# Reading a minibinder's interface with ATP synthase subunit delta

The starting design is a 77-residue minibinder with two helices joined by a loop, and it has no confidently predicted position on its target, ATP synthase subunit delta from Myxococcia.

Target sequence: MAAPIGKRYARALLELAQESNQLPKIGKDLDDLDNTWAESAELRAVFATPEVTAEARRKVIEGMAARMGLAPFVKTLLFLLSDRRRMRYLPDVIDAYRLLSESIDKQLRAEITTAVPMPETYYAQVQKELERGTGQKILLTRKEDPSIIGGVITRLGDRVLDGSLKTRLMELQDQLHDR

Starting design: QAKKEFELLIKLFLRLGKEYIKEIKKIEEKAKKSGDGEKEIVIAEIIELYKEFEEEFRDFKKDMEEFMKRAEEEDSQ

A model of the two together, with the target as the first chain:
Amino acid sequence: MAAPIGKRYARALLELAQESNQLPKIGKDLDDLDNTWAESAELRAVFATPEVTAEARRKVIEGMAARMGLAPFVKTLLFLLSDRRRMRYLPDVIDAYRLLSESIDKQLRAEITTAVPMPETYYAQVQKELERGTGQKILLTRKEDPSIIGGVITRLGDRVLDGSLKTRLMELQDQLHDR
Amino acid sequence: QAKKEFELLIKLFLRLGKEYIKEIKKIEEKAKKSGDGEKEIVIAEIIELYKEFEEEFRDFKKDMEEFMKRAEEEDSQ
Repeated sequence: MAAPIGKRYARALLELAQESNQLPKIGKDLDDLDNTWAESAELRAVFATPEVTAEARRKVIEGMAARMGLAPFVKTLLFLLSDRRRMRYLPDVIDAYRLLSESIDKQLRAEITTAVPMPETYYAQVQKELERGTGQKILLTRKEDPSIIGGVITRLGDRVLDGSLKTRLMELQDQLHDR
Repeated sequence: QAKKEFELLIKLFLRLGKEYIKEIKKIEEKAKKSGDGEKEIVIAEIIELYKEFEEEFRDFKKDMEEFMKRAEEEDSQ
């Protein structure tokens, strides 16, 4: 069974958004487009009417992209859909992107800062432990900072799990506060 | 510019092609586990996906030709 064409476009766009760290920006742009598309019959007619030339459709897309501040990948998606007469699938692409990005939003971003380079097995084990402890898939980013005084700094979402001496002192203060 | 726009188009097309290939492989794996009676249906599904991908590739070639024309115009400015 073949997947819907809108889902294919959405997965392609999502993967590019992940690789370029533009998930929030592209998500916002698609939300803005969804609203604009839903509210304007005139806009929908431009892309549905055979008499409207490809050049005219591209100019409309250029204008929208400029006014709405659309990311280049979003503008390119619109050009692709328009040139293939698939703009009618735009809501399907947006809905699929939302559903797929919700799955990613359940992932936690983690940043591991070490004073020196660490072997791959270290990072694999840290990722495994973080996934076990949080119950969520972890997107692990590695950072080296020789200036940290001993230990390892781990950022998990908006929290910092810091093994440096400075942070251990702060953790002790928090533990005393909780008790 | 046309060069930057074309780079984004290439990236998007490659990811789109990757999705077609993943679907075809999934259907082929399903066919290995299926009995003989379902093989004709699976083969038809694969053929339709290949036809859709051929159409996307043909359209991409036209995009490449348009890019080459625009790139020549920008280089002459």

All structures and binding effects here are computed, with no experimental measurement behind them. Each round mutates the binder and compares the result with the template, the best design so far.

## Positions along both binder helices

Problem 1. Leu8, in helix 1, has no reliable contacts to inspect. Is p.Leu8Ile an upgrade?

Solution. No, the prediction is more of a sidegrade, and the template stays. Swapping one hydrophobic side chain for a similar one leaves the binder's placement unresolved.

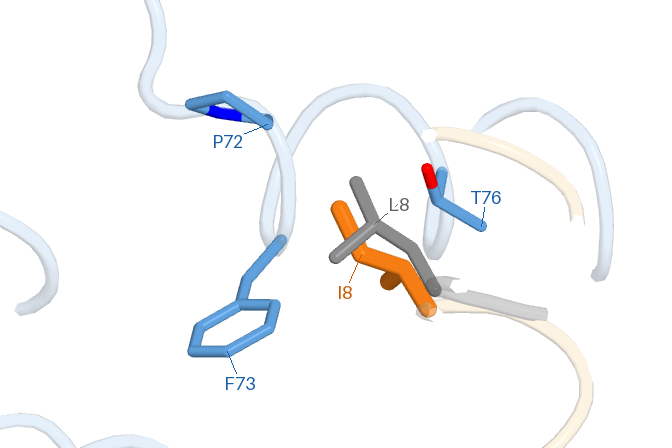
Mutation p.Leu8Ile near target Pro72, Phe73 and Thr76, with the old side chain gray, the new one orange and target residues blue, as in all close-ups. These views use one predicted model apiece and draw its polar contacts as dashes; the description keeps to bonds found in a majority of the models.

Problem 2. Glu45 and Phe60, in helix 2, also lack assigned partners. Is the effect of p.Glu45Ser with p.Phe60Tyr on affinity enhancing, neutral or detrimental?

Solution. Detrimental, as modelled, so both are dropped. Placement remains uncertain, and contacts cannot explain the loss.

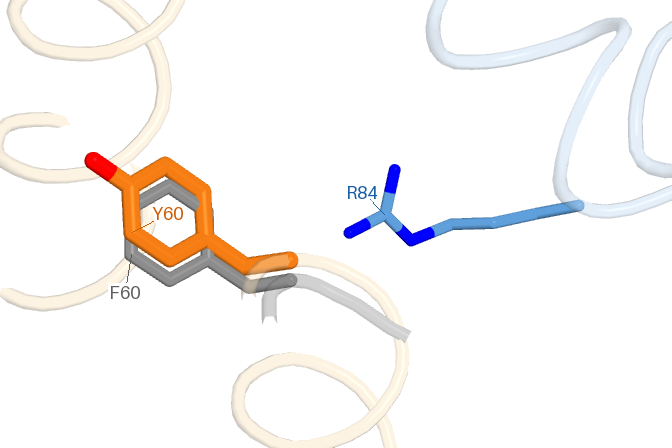
Mutation p.Phe60Tyr near target Arg84.

Problem 3. Leu12 in helix 1 and Leu49 in helix 2 have no established contacts. Is the variant with p.Leu12Gln and p.Leu49Phe a stronger binder?

Solution. No, it is predicted to be weaker and is discarded. It has no dependable pose, and neither mutation can be blamed alone.

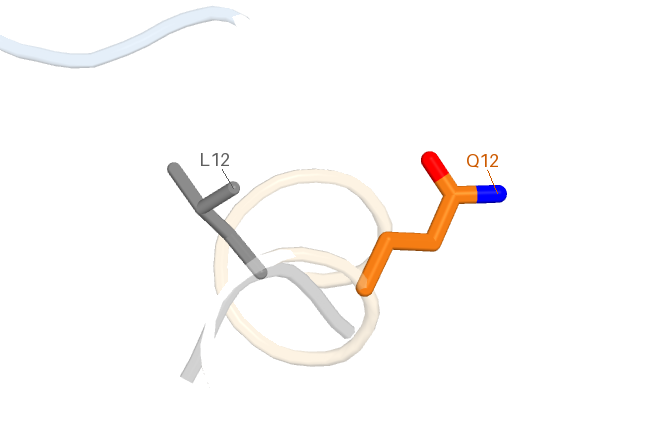
Mutation p.Leu12Gln, with the old binder laid onto the new pose and no target residue close enough to draw.

Problem 4. Leu49 and Glu52, in helix 2, have no known partners. What is the verdict on p.Leu49Asp with p.Glu52Tyr?

Solution. Unfavourable, with weaker computed binding, so the template stands. The pose is again unreliable. Replacing leucine with a charged residue might disturb the binder's own packing, but that is conjecture.

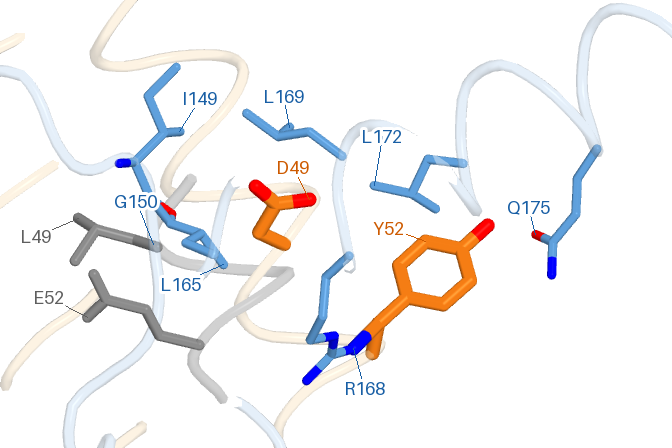
Mutations p.Leu49Asp and p.Glu52Tyr, with the old binder laid onto the new pose, near target Ile149, Gly150, Leu165, Arg168, Leu169, Leu172 and Gln175.

Problem 5. Leu12 still has no defined contacts. Does binding rise after p.Leu12Phe?

Solution. Yes, predicted binding rises, and this becomes the template. The binder now has a credible pose, with Phe12 against target Ala12, Leu13, Leu16, Thr76, Leu77 and Leu80. The larger aromatic side chain probably fills this mostly hydrophobic patch well enough to anchor the helix.

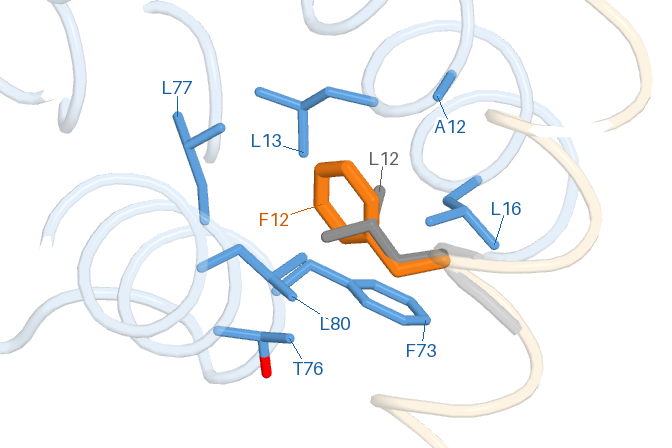
Mutation p.Leu12Phe among target Ala12, Leu13, Leu16, Phe73, Thr76, Leu77 and Leu80.

## The charged rim and the loop

Problem 6. Glu19, in helix 1, rests on target Arg8 and Arg11, close to the like charge of target Glu15. Glu52 forms a salt bridge with target Arg8. Does p.Glu19Gln with p.Glu52Asp improve binding, or is it a liability?

Solution. It improves modelled binding, and both are kept. Gln19 retains the packing and hydrogen-bonds to target Glu15, which also gains a salt bridge from binder Lys22. Asp52 only grazes target Arg8. Relief of charge repulsion is a plausible cause, though neither mutation is tested alone.

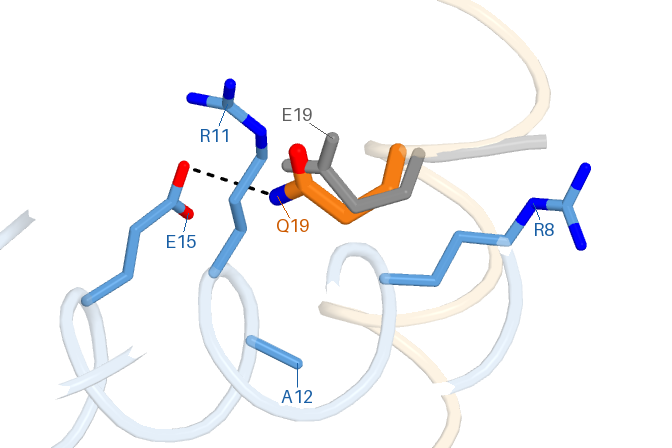
Mutation p.Glu19Gln beside target Arg8, Arg11, Ala12 and Glu15.

Problem 7. Leu9, in helix 1, touches target Leu80, and Asp59, in helix 2, touches target Arg84. Is p.Leu9Arg with p.Asp59Lys an upgrade?

Solution. Yes, a predicted upgrade, and both enter the template. Arg9 lies against target Phe79 and pairs with Asp83, although it nears the positive Arg58. Lys59 still touches target Arg84. Binder Asp52 gains salt bridges to target Arg8, Arg84 and Arg86, while binder Glu56 and Asp63 lose theirs to Arg86 and Arg84, respectively. The benefit may come from this wider rearrangement of charges.

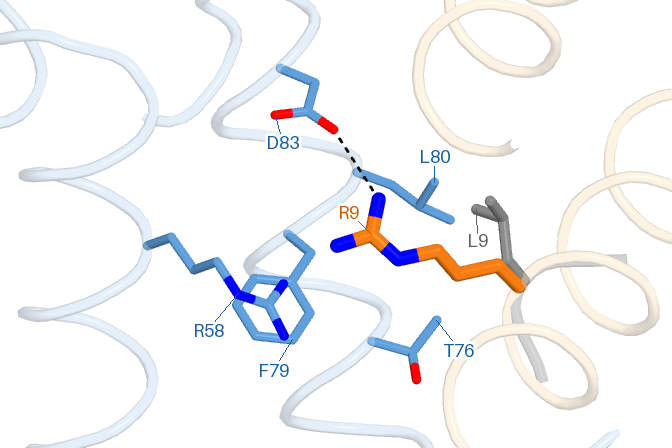
Mutation p.Leu9Arg beside target Arg58, Thr76, Phe79, Leu80 and Asp83.

Problem 8. Glu23, in helix 1, forms a salt bridge with target Arg8, and Lys59 leans on target Arg84. How would you classify the effect of p.Glu23Pro with p.Lys59Ala?

Solution. Detrimental to predicted affinity, and neither is retained. Ala59 still reaches target Arg84, but Pro23 has no lasting contact. Binder Arg15 loses its bridge to target Glu15, and Asp52 loses those to target Arg84 and Arg86, though binder Glu56 regains Arg86. Proline removes a charge and tends to distort helices, making it the likelier culprit.

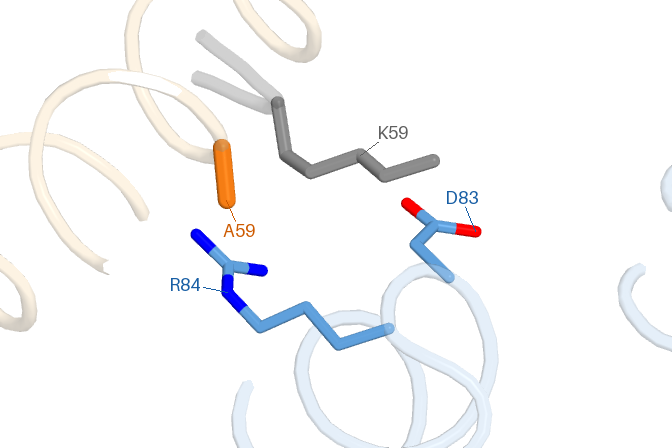
Mutation p.Lys59Ala beside target Asp83 and Arg84.

Problem 9. Asp63, in helix 2, sits near the like charge of target Asp83. Is the p.Asp63Arg variant a stronger binder?

Solution. Yes, it is computed to be stronger and becomes the template. Arg63 packs against target Asp83 and forms a salt bridge with it. Turning repulsion into attraction apparently outweighs the new proximity to target Arg57.

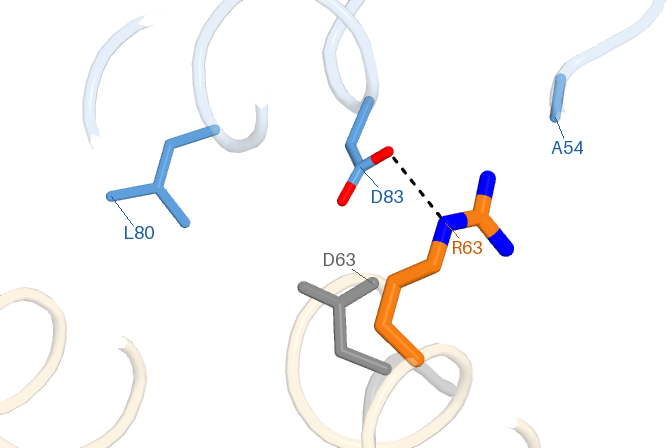
Mutation p.Asp63Arg near target Ala54, Leu80 and Asp83.

Problem 10. Asp36, in the loop, makes no persistent target contact. Glu56, in helix 2, hydrogen-bonds to target Tyr9 and both packs and pairs with target Arg84. What is the verdict on p.Asp36Gly with p.Glu56Thr?

Solution. Favourable: predicted binding improves, and both carry forward. Gly36 stays off the target, and Thr56 hydrogen-bonds to target Arg84. Binder Phe60 gains contact with target Leu80, while Lys59 leaves target Asp83. A smaller residue at 56 may let the helix settle closer, or glycine may ease the turn; the pair cannot distinguish these.

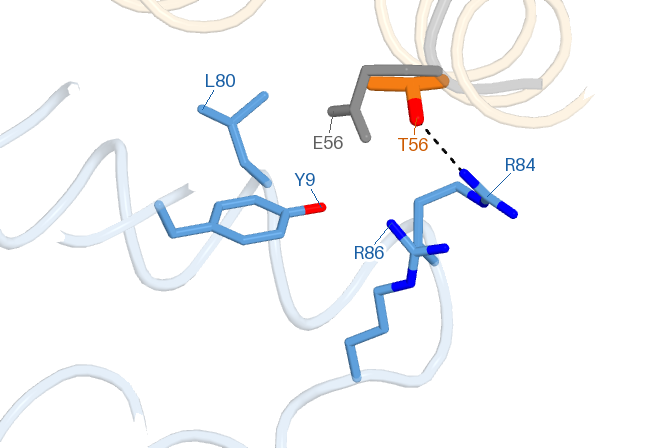
Mutation p.Glu56Thr near target Tyr9, Leu80, Arg84 and Arg86.

## Around the target's hydrophobic patch

Problem 11. In the template, Leu8 lies against target Pro72 and Phe73. Does binding rise after p.Leu8Asn?

Solution. No, predicted binding falls sharply, and Leu8 stays. The binder can no longer be placed with confidence. A polar amide is presumably a poor cover for these nonpolar rings.

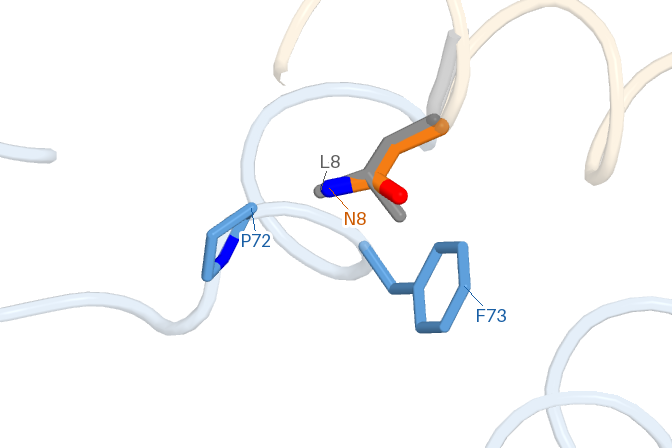
Mutation p.Leu8Asn near target Pro72 and Phe73, with the variant laid onto the earlier design's pose.

Problem 12. Arg9 now rests on target Thr76 and Phe79. Does p.Arg9Gln improve binding, or is it a liability?

Solution. Neither; it is predicted to be neutral, and the template is unchanged. Gln9 keeps target Thr76, binder Arg63 takes up Phe79 and moves away from Arg57, and binder Lys59 touches target Asp83. Neighbours seem to compensate, suggesting that position 9 needs no positive charge in this template.

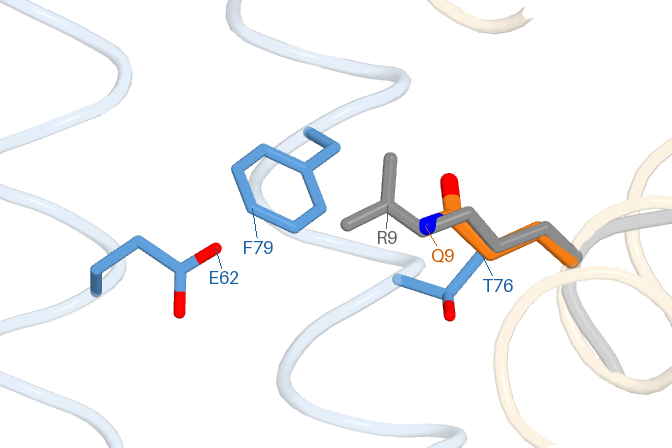
Mutation p.Arg9Gln near target Glu62, Thr76 and Phe79.

Problem 13. Phe60 packs against target Leu80. Is p.Phe60Leu an upgrade?

Solution. No, the model gives a downgrade, so Phe60 remains. Leu60 makes no stable target contact, and binder Leu8 and Phe12 lose target Pro72 and Phe73, respectively. Binder Glu5 trades target Lys75 for Phe79, and binder Lys18 and Arg70 pick up target Glu15 and Glu55. Leucine may be too short to bridge the gap, allowing the interface to shift.

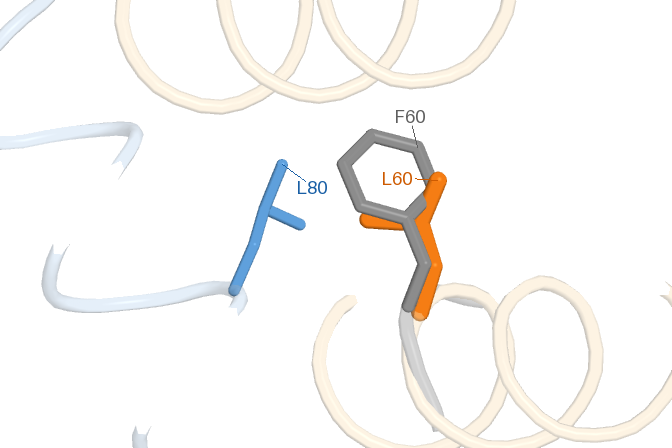
Mutation p.Phe60Leu beside target Leu80.

Problem 14. Leu8 covers target Pro72 and Phe73. Arg15, also in helix 1, lies along target Ala12, Glu15 and Leu16, forming salt bridges with Glu15 and Glu19. How would you classify p.Leu8Asn with p.Arg15Lys?

Solution. Strongly detrimental in the prediction, and both are dropped. No reliable pose remains. Since p.Leu8Asn alone causes a large loss, this round says little about lysine at 15.

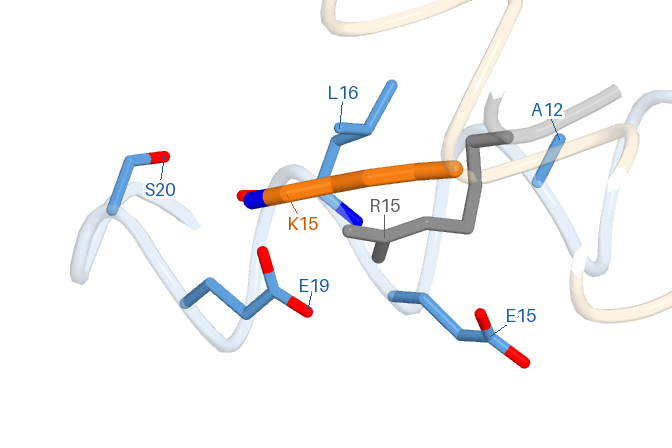
Mutation p.Arg15Lys near target Ala12, Glu15, Leu16, Glu19 and Ser20, with the variant laid onto the earlier design's pose.

Problem 15. Leu8 contacts target Pro72 and Phe73, while Lys11, a helical turn away, touches target Leu16. Is the variant with p.Leu8Asn and p.Lys11Leu a stronger binder?

Solution. No, it is expected to bind more weakly, and the template holds. Asn8 and Leu11 both touch target Phe73. Binder Arg9 and Phe60 lose target Thr76 and Leu80, while Lys18 gains target Glu15. The loss is milder than with p.Leu8Asn alone, so Leu11 may restore some hydrophobic cover.

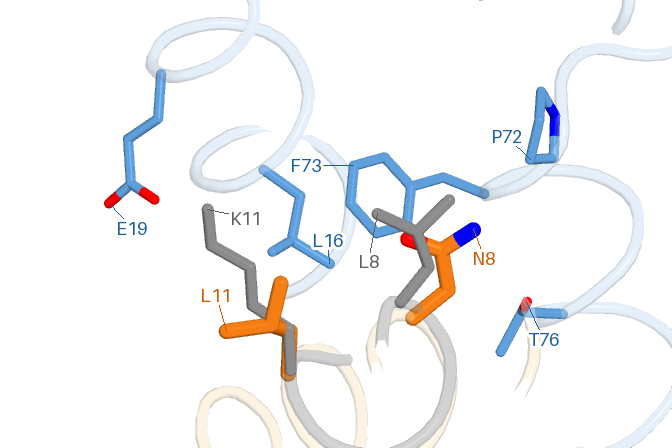
Mutations p.Leu8Asn and p.Lys11Leu near target Leu16, Glu19, Pro72, Phe73 and Thr76.

## What the target wants from a binder

The best design is the template from round 10, carrying p.Leu9Arg, p.Leu12Phe, p.Glu19Gln, p.Asp36Gly, p.Glu52Asp, p.Glu56Thr, p.Asp59Lys and p.Asp63Arg. Its modelled interface is confident, and its predicted binding is far better than that of the start.

Final design: QAKKEFELRIKFFLRLGKQYIKEIKKIEEKAKKSGGGEKEIVIAEIIELYKDFEETFRKFKKRMEEFMKRAEEEDSQ

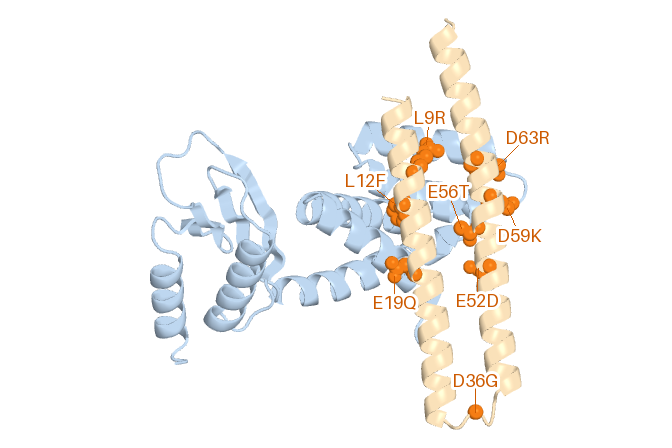
The final complex, with the target pale blue, the binder pale orange and side chains that differ from the start as orange spheres.

The predictions favour a hydrophobic centre: binder Phe12 in the patch around target Leu13, Leu16, Leu77 and Leu80, a nonpolar residue at 8 over target Pro72 and Phe73, and Phe60 reaching target Leu80.

Around it they favour complementary polar groups, most clearly binder Arg63 opposite target Asp83. Less directly supported are a neutral Gln19 beside target Glu15, Arg15 facing target Glu15 and Glu19, acidic residues at 23 and 52 facing the target's arginines, and Thr56 hydrogen-bonding to target Arg84. Position 9 accepts arginine or glutamine.

The predictions argue against asparagine at 8, shrinking Phe12 or Phe60 to leucine, placing acids beside the target's acids and, more tentatively, proline within helix 1.